Side-chain requirements for a nanobody against a YopX domain protein

The site on this YopX protein domain-containing protein asked a binder to cover two kinds of surface: a helix bearing bulky hydrophobic side chains among polar ones, and a neighboring acidic patch beside a tyrosine-bearing loop. Covering the first buries polar groups that then need partners, while the second presents carboxylates that water already solvates well. All structures and binding effects described here were computed, and none was measured.

Target sequence: MLKLYRFYWDAGRGGSVEGLFVEDSEVVEKYIGSDVYFGEILGKHSEVEGTLDREDLEIVTDDQEKIQWLISLMGYSLSGYNPMSYIRNNDEDDEYEEEE

Starting nanobody sequence: QVQLVESGGGLVQAGGSLRLSCAASGNISGYAVVGWYRQTPGSQRELVATILSYDGNYAGNTNYVDSVKGRFTISGDNAKNTVYLQMSSLKPEDTAVYYCNLNTRKRGSIEEYKYWGQGTQVTVSS

Predicted complex (target, then binder):
Amino acid sequence: MLKLYRFYWDAGRGGSVEGLFVEDSEVVEKYIGSDVYFGEILGKHSEVEGTLDREDLEIVTDDQEKIQWLISLMGYSLSGYNPMSYIRNNDEDDEYEEEE
Amino acid sequence: QVQLVESGGGLVQAGGSLRLSCAASGNISGYAVVGWYRQTPGSQRELVATILSYDGNYAGNTNYVDSVKGRFTISGDNAKNTVYLQMSSLKPEDTAVYYCNLNTRKRGSIEEYKYWGQGTQVTVSS
Repeated sequence: MLKLYRFYWDAGRGGSVEGLFVEDSEVVEKYIGSDVYFGEILGKHSEVEGTLDREDLEIVTDDQEKIQWLISLMGYSLSGYNPMSYIRNNDEDDEYEEEE
Repeated sequence: QVQLVESGGGLVQAGGSLRLSCAASGNISGYAVVGWYRQTPGSQRELVATILSYDGNYAGNTNYVDSVKGRFTISGDNAKNTVYLQMSSLKPEDTAVYYCNLNTRKRGSIEEYKYWGQGTQVTVSS
């Protein structure tokens, strides 16, 4: 099921990392607890990494009509960073790889 | 790369029906949202209807702007890689160029793409 997620990490002195994106809730649930590595996105010598926790994500809406409308207008990656794209383990294909 | 080709436009009397087609050339896997837009001269494009597919399966995840609810139906043909807009009870105010667009993304990928068709004219006479 597609949902609109907001991501937030407090990176301390380096600031914060935020994102707004549409993703399959089964994919998101699979990667809760995974190591996320953004690297130096807040500047040199400021590695941003950690464990993705459930509280780092907010479901903004699960209204499928609004989500489809939003995707048509703006696409899937709406703003900022999507932590699903920065999973260090890279295990996301094990159960849901359909074809390529 | 995907190309979109709209067809099925034309001249129709008020109260009549038309079926627009949006045919995609190329492989579409993962999530795909097809949106139908319409535009009159001097106005911005208006999103009219959307349909969602996963791996080419259009399972009735549809949405419409209020002005066309009950008159327009969006549907997909998985085998033909084609999305349709069935327009019924047409009114002169439905006169516009109709465009389809496609927003794709593979599951678990950051690669997403947006495509537009060339448009097809619908003219509804009173």

Numbering is sequential along each chain and follows no antibody scheme. Initially, the binder's framework and CDR2 lay along the target helix around Q68, W69, S72 and L73, while CDR1 and CDR3 reached target E23, D24 and Y76. Each variant carried one or two binder substitutions and was compared with the parent sequence, the best design up to that point.

The CDR3 variant S109Y/K114R ranked better and became the parent sequence. Position 109 made no steady contact with either side chain. K114 had hydrogen-bonded to the backbone of target S72 and L73, whereas R114 bonded only to S72. Binder V33 and L52 gained contacts with target Q68, and binder N103 lost its backbone partners at target I71 and S72. Arginine may suit the exposed carbonyls at a helix end, but neither substitution was isolated.

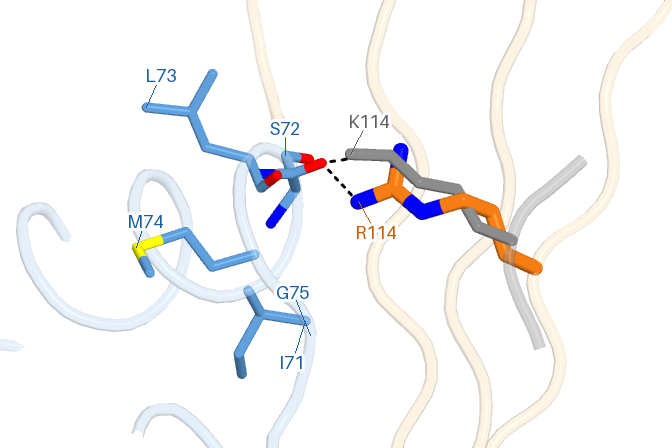
K114R is shown beside target I71, S72, L73, M74 and G75, with the old side chain gray, the new one orange and target residues blue. These views use one predicted model apiece and draw its polar contacts as dashes; the text counts only contacts that most of the models share.

With T104P/I110T, also in CDR3, the modelled interface deteriorated sharply and no reliable binding arrangement emerged. T104 had only grazed target Y76, and I110 had rested against target S85. Proline could have distorted the loop between binder N103 and R105, which both contacted Y76, or threonine could have offered too little nonpolar surface.

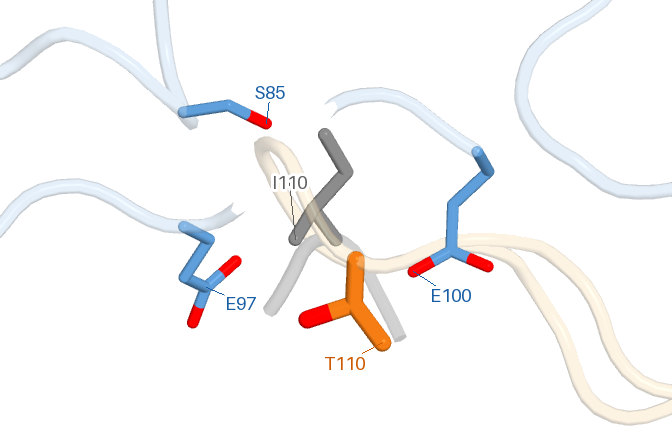
I110T is overlaid on the parent pose near target S85, E97 and E100.

R105D/R107Y ranked far worse and could not be placed on the target with confidence. In the parent, R105 formed a salt bridge with target E23, bonded to the V22 backbone and lay against Y76, while R107 paired with target D24 and E26. The variant removed both positive charges from this part of CDR3 and introduced a carboxylate that the acidic patch would probably repel.

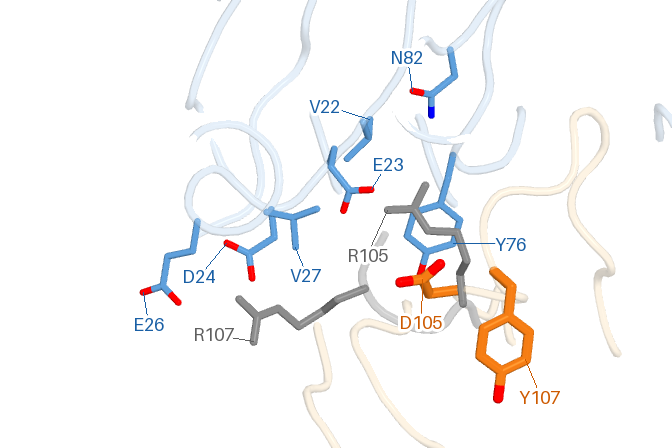
R105D and R107Y are overlaid on the parent pose near target V22, E23, D24, E26, V27, Y76 and N82.

R107P alone improved the modelled interface and was carried forward. Proline gave up the salt bridges to target D24 and E26 and the packing on V27, keeping only a touch on D24. A backbone hydrogen bond to target Q68 also passed from binder L52 to I51. The salt bridges were evidently dispensable, and proline may have helped by restricting the loop. In hindsight, this made R105D the likelier liability in the preceding variant, although tyrosine at 107 was never tested alone.

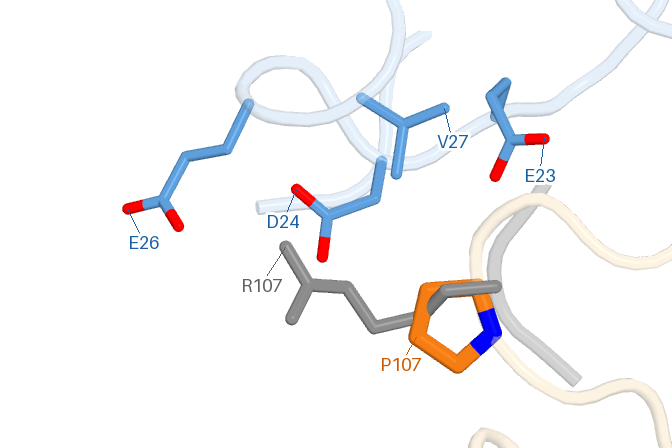
R107P is shown with target E23, D24, E26 and V27.

Y54D/I110V ranked worse. Position 54 in CDR2 had no steady contact before or after, and valine at 110 preserved the packing on target S85. The losses appeared at target Q68, which no longer packed against binder V33 and T50 or bonded to the I51 backbone. An aspartate next to binder D55 may have unsettled CDR2.

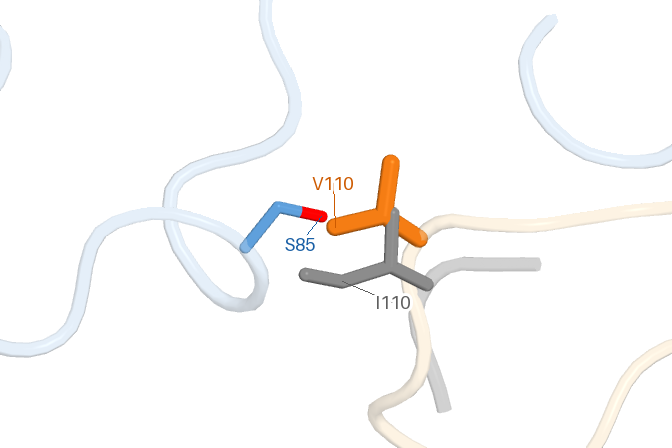
I110V is shown beside target S85.

Y54D/K106R was likewise expected to hurt binding. Neither position held a steady target contact in parent or variant, and only the packing of binder P107 on target D24 disappeared, so the contacts explained little. The recurrence of Y54D suggested a cost for extra negative charge near an acidic target, without establishing it.

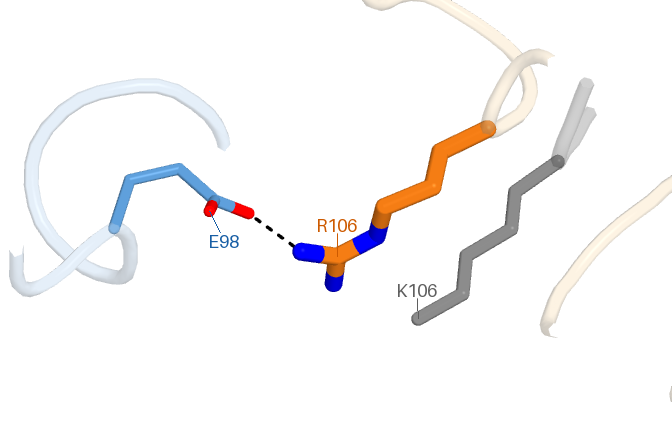
K106R is shown near target E98.

The single CDR1 substitution Y31F ranked far worse. Phenylalanine retained the packing on target L2, D24 and Y76 and the backbone hydrogen bond to Y76, but lacked the hydroxyl that had bonded to D24. Contacts of binder V33 and I51 with target Q68, and of binder P107 with D24, also vanished. The hydroxyl appeared to matter, plausibly because a ring alone covers the carboxylate without offering it a partner.

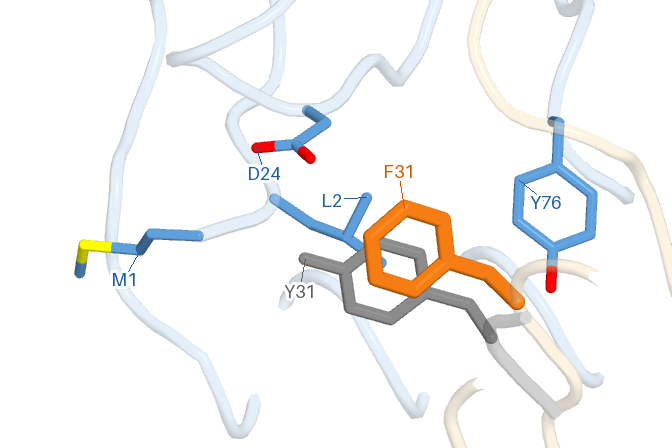
Y31F is shown with target M1, L2, D24 and Y76.

V33Q/G35L in CDR1 caused a large deterioration, leaving the binding pose uncertain. V33 had sat against target Q68 and I71, and G35 had been only marginally in contact with target S72. Both replacements were larger and may have crowded the helix, and glutamine also put a polar group where valine had met isoleucine.

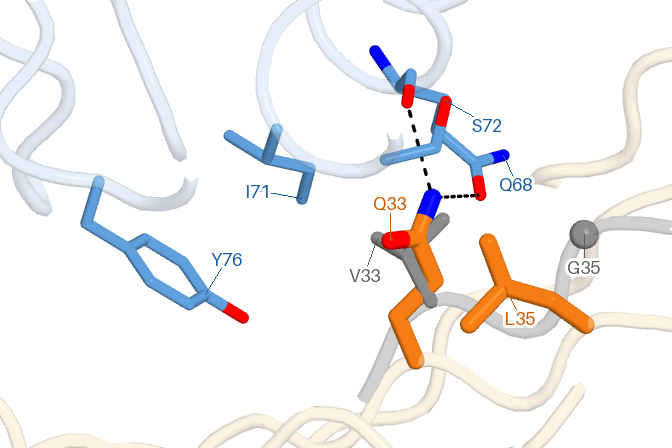
V33Q and G35L are shown with target Q68, I71, S72 and Y76.

E112Y, in CDR3, was expected to hurt binding severely and gave no dependable pose. The glutamate had hydrogen-bonded to the backbone of target Y76 and S77 and to the S77 side chain, while also packing on Y76. A carboxylate can accept bonds from several neighboring donors at once, which a bulky phenol probably could not reproduce. Negative charge therefore had a place even on this acidic target.

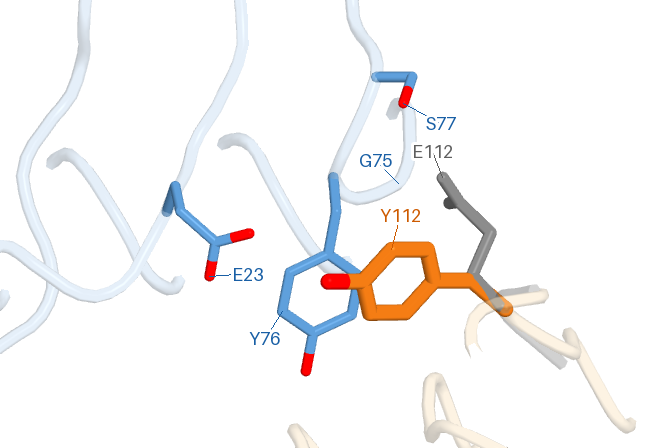
E112Y is overlaid on the parent pose near target E23, G75, Y76 and S77.

V34T/I110V ranked better and became the parent sequence. Position 34 in CDR1 made no steady target contact with either residue, V110 packed on target S85 as isoleucine had, and binder P107 lost its touch on target D24. These contacts did not account for the gain. Because I110V had also appeared in a poorer variant with Y54D, valine seemed acceptable, but the credit could not be assigned.

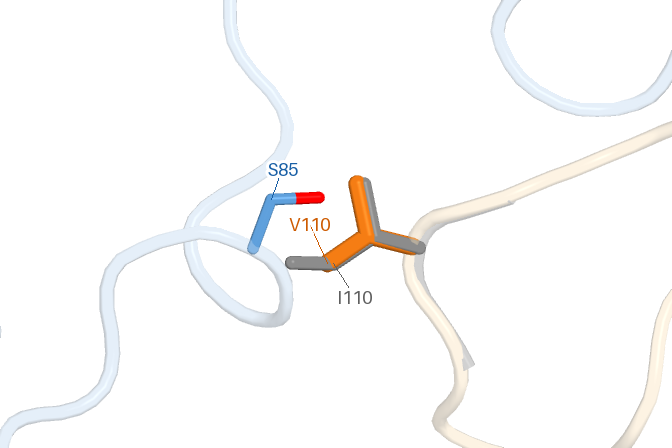
I110V is shown next to target S85.

With Y31M, the modelled interface deteriorated greatly. Methionine kept the packing on target L2 and Y76 and the backbone bond to Y76, but lost both packing and hydrogen bonding with D24. Binder V33 also lost contact with target Q68. As with phenylalanine, hydrophobic bulk seemed unable to replace a donor directed at D24.

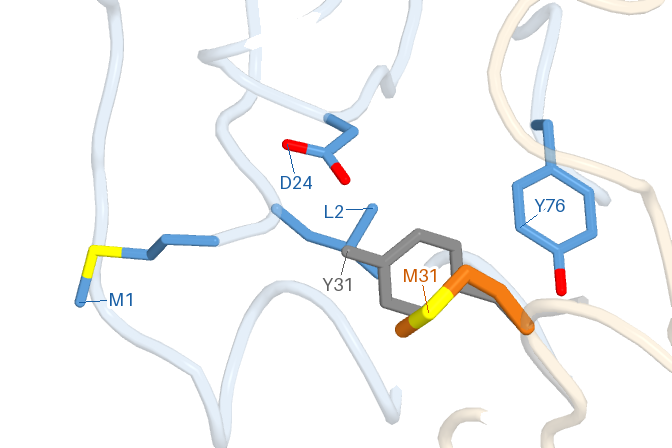
Y31M is shown with target M1, L2, D24 and Y76.

The CDR3 variant R105K/G108A ranked worse. Lysine maintained the salt bridge to target E23 and the packing on Y76, but not the bond to the V22 backbone. Position 108 exchanged a backbone hydrogen bond to E23 for packing on target Y96, and binder Y31 lost its bond to target D24. Preserving charge was insufficient in this pairing, perhaps because arginine's broader donor group or glycine's backbone freedom was needed.

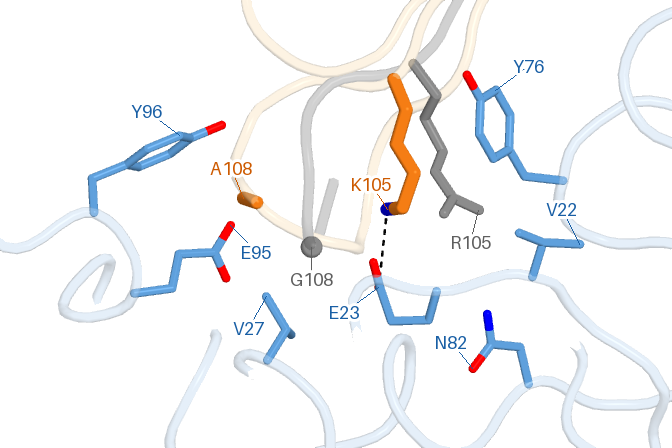
R105K and G108A are shown with target V22, E23, V27, Y76, N82, E95 and Y96.

Y31V was expected to hurt binding, though less than Y31F or Y31M had. Valine still packed on target L2 and Y76 and kept the backbone bond to Y76, but did not reach D24. At target Q68, a hydrogen bond from binder T50 was lost and a backbone bond from binder L52 appeared. Every replacement at position 31 thus lacked the bond to D24, although the contacts did not explain why valine cost less.

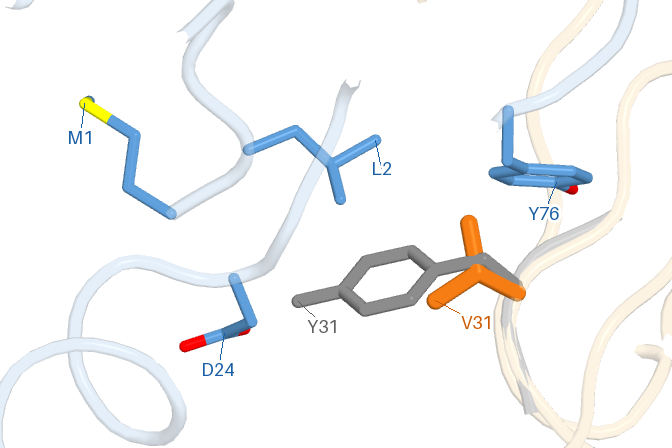
Y31V is shown with target M1, L2, D24 and Y76.

A32G/V110P ranked far worse, and the binder shifted on the target. Position 32 in CDR1 still only brushed target Y76, and P110 still packed on target S85. New contacts joined binder Y37, P107 and G108 to target S72, V27 and M84, respectively. However, binder Y31 lost its bond to target D24, and binder V33 and L47 lost packing on target Q68 and S72. A looser CDR1 or a stiffer CDR3 could have caused the displacement.

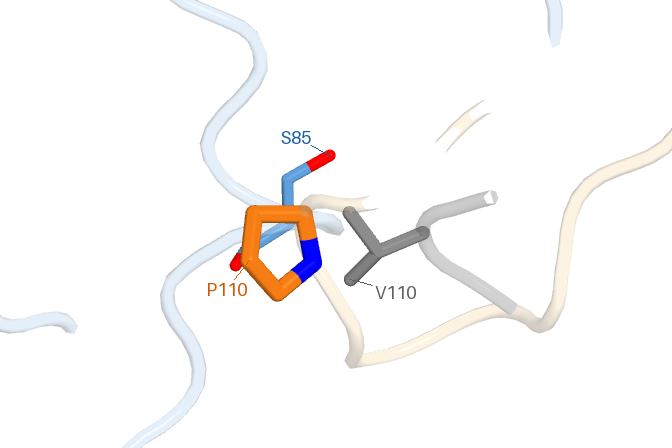
V110P is shown beside target S85.

The modelled interface also deteriorated with R105L/V110P. Leucine packed on target E23 and Y76 but could form neither the salt bridge nor the bond to the V22 backbone. P110 left target S85 for target V27, Y31 and M84. The binder's own Y31 gained packing on target M1 but lost its bond to D24 and its contacts with Y76. Additional packing, including that of binder N63 on target Q68 and binder N103 on target Y76, apparently did not offset the polar losses.

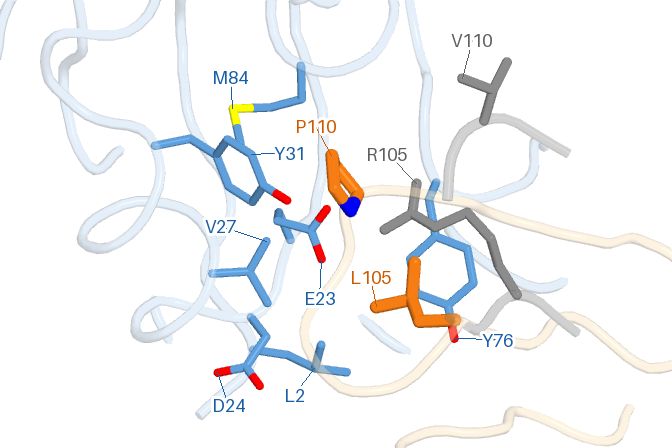
R105L and V110P are shown with target L2, E23, D24, V27, Y31, Y76 and M84.

Y31F/V33S ranked far worse and yielded no trustworthy pose. It removed the hydroxyl that bonded to target D24 and replaced the valine lying against target Q68 and I71 with a small polar residue. Y31F had been very costly alone in an earlier parent, so the contribution of V33S remained uncertain.

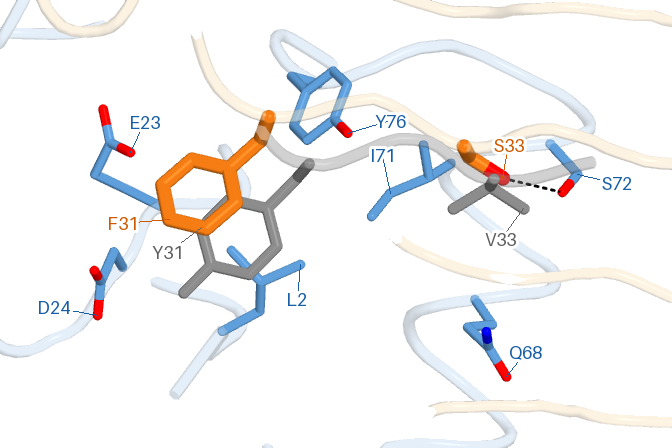
Y31F and V33S are shown with target L2, E23, D24, Q68, I71, S72 and Y76.

The best design overall carried V34T/R107P/S109Y/I110V/K114R. It ranked far better than the starting nanobody, and its interface was predicted with confidence.

Final nanobody sequence: QVQLVESGGGLVQAGGSLRLSCAASGNISGYAVTGWYRQTPGSQRELVATILSYDGNYAGNTNYVDSVKGRFTISGDNAKNTVYLQMSSLKPEDTAVYYCNLNTRKPGYVEEYRYWGQGTQVTVSS

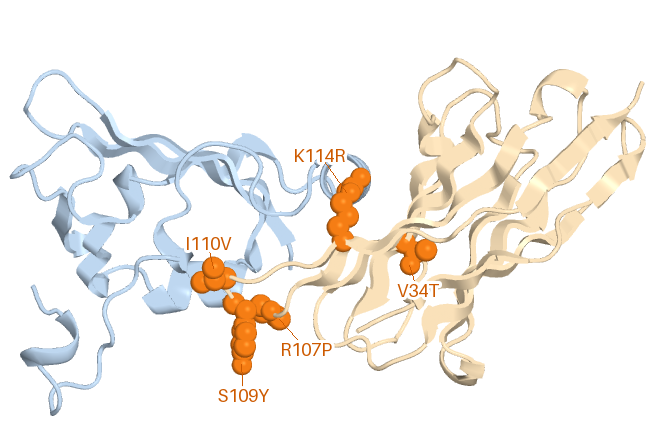
The whole final complex is shown with the target pale blue, the binder pale orange and side chains that differ from the start as orange spheres.

The predictions favored precise polar partners at the target's acidic patch and adjacent loop. The clearest requirements were binder Y31, with its hydroxyl on target D24 and its ring against L2 and Y76, and binder E112, bonded to target Y76 and S77. Paired substitutions also supported arginine at 105 for target E23 and V22, with glycine at 108. Position 107 did better with proline than with a salt-bridging arginine, and valine or isoleucine at 110 covered target S85.

Along the target helix, the favored design kept a compact hydrophobic residue at binder position 33 against Q68 and I71, glycine at 35, and arginine at 114 on the S72 backbone. Binder L47 and V65 covered target W69, while binder Y37, T50, N61, N63, N101 and N103 supplied hydrogen bonds, although these positions were never varied. The predictions argued against nonpolar replacements at 31 and tyrosine at 112. With less certainty, they also disfavored aspartate at 54 or 105, larger residues at 33 and 35, and proline at 104 or 110.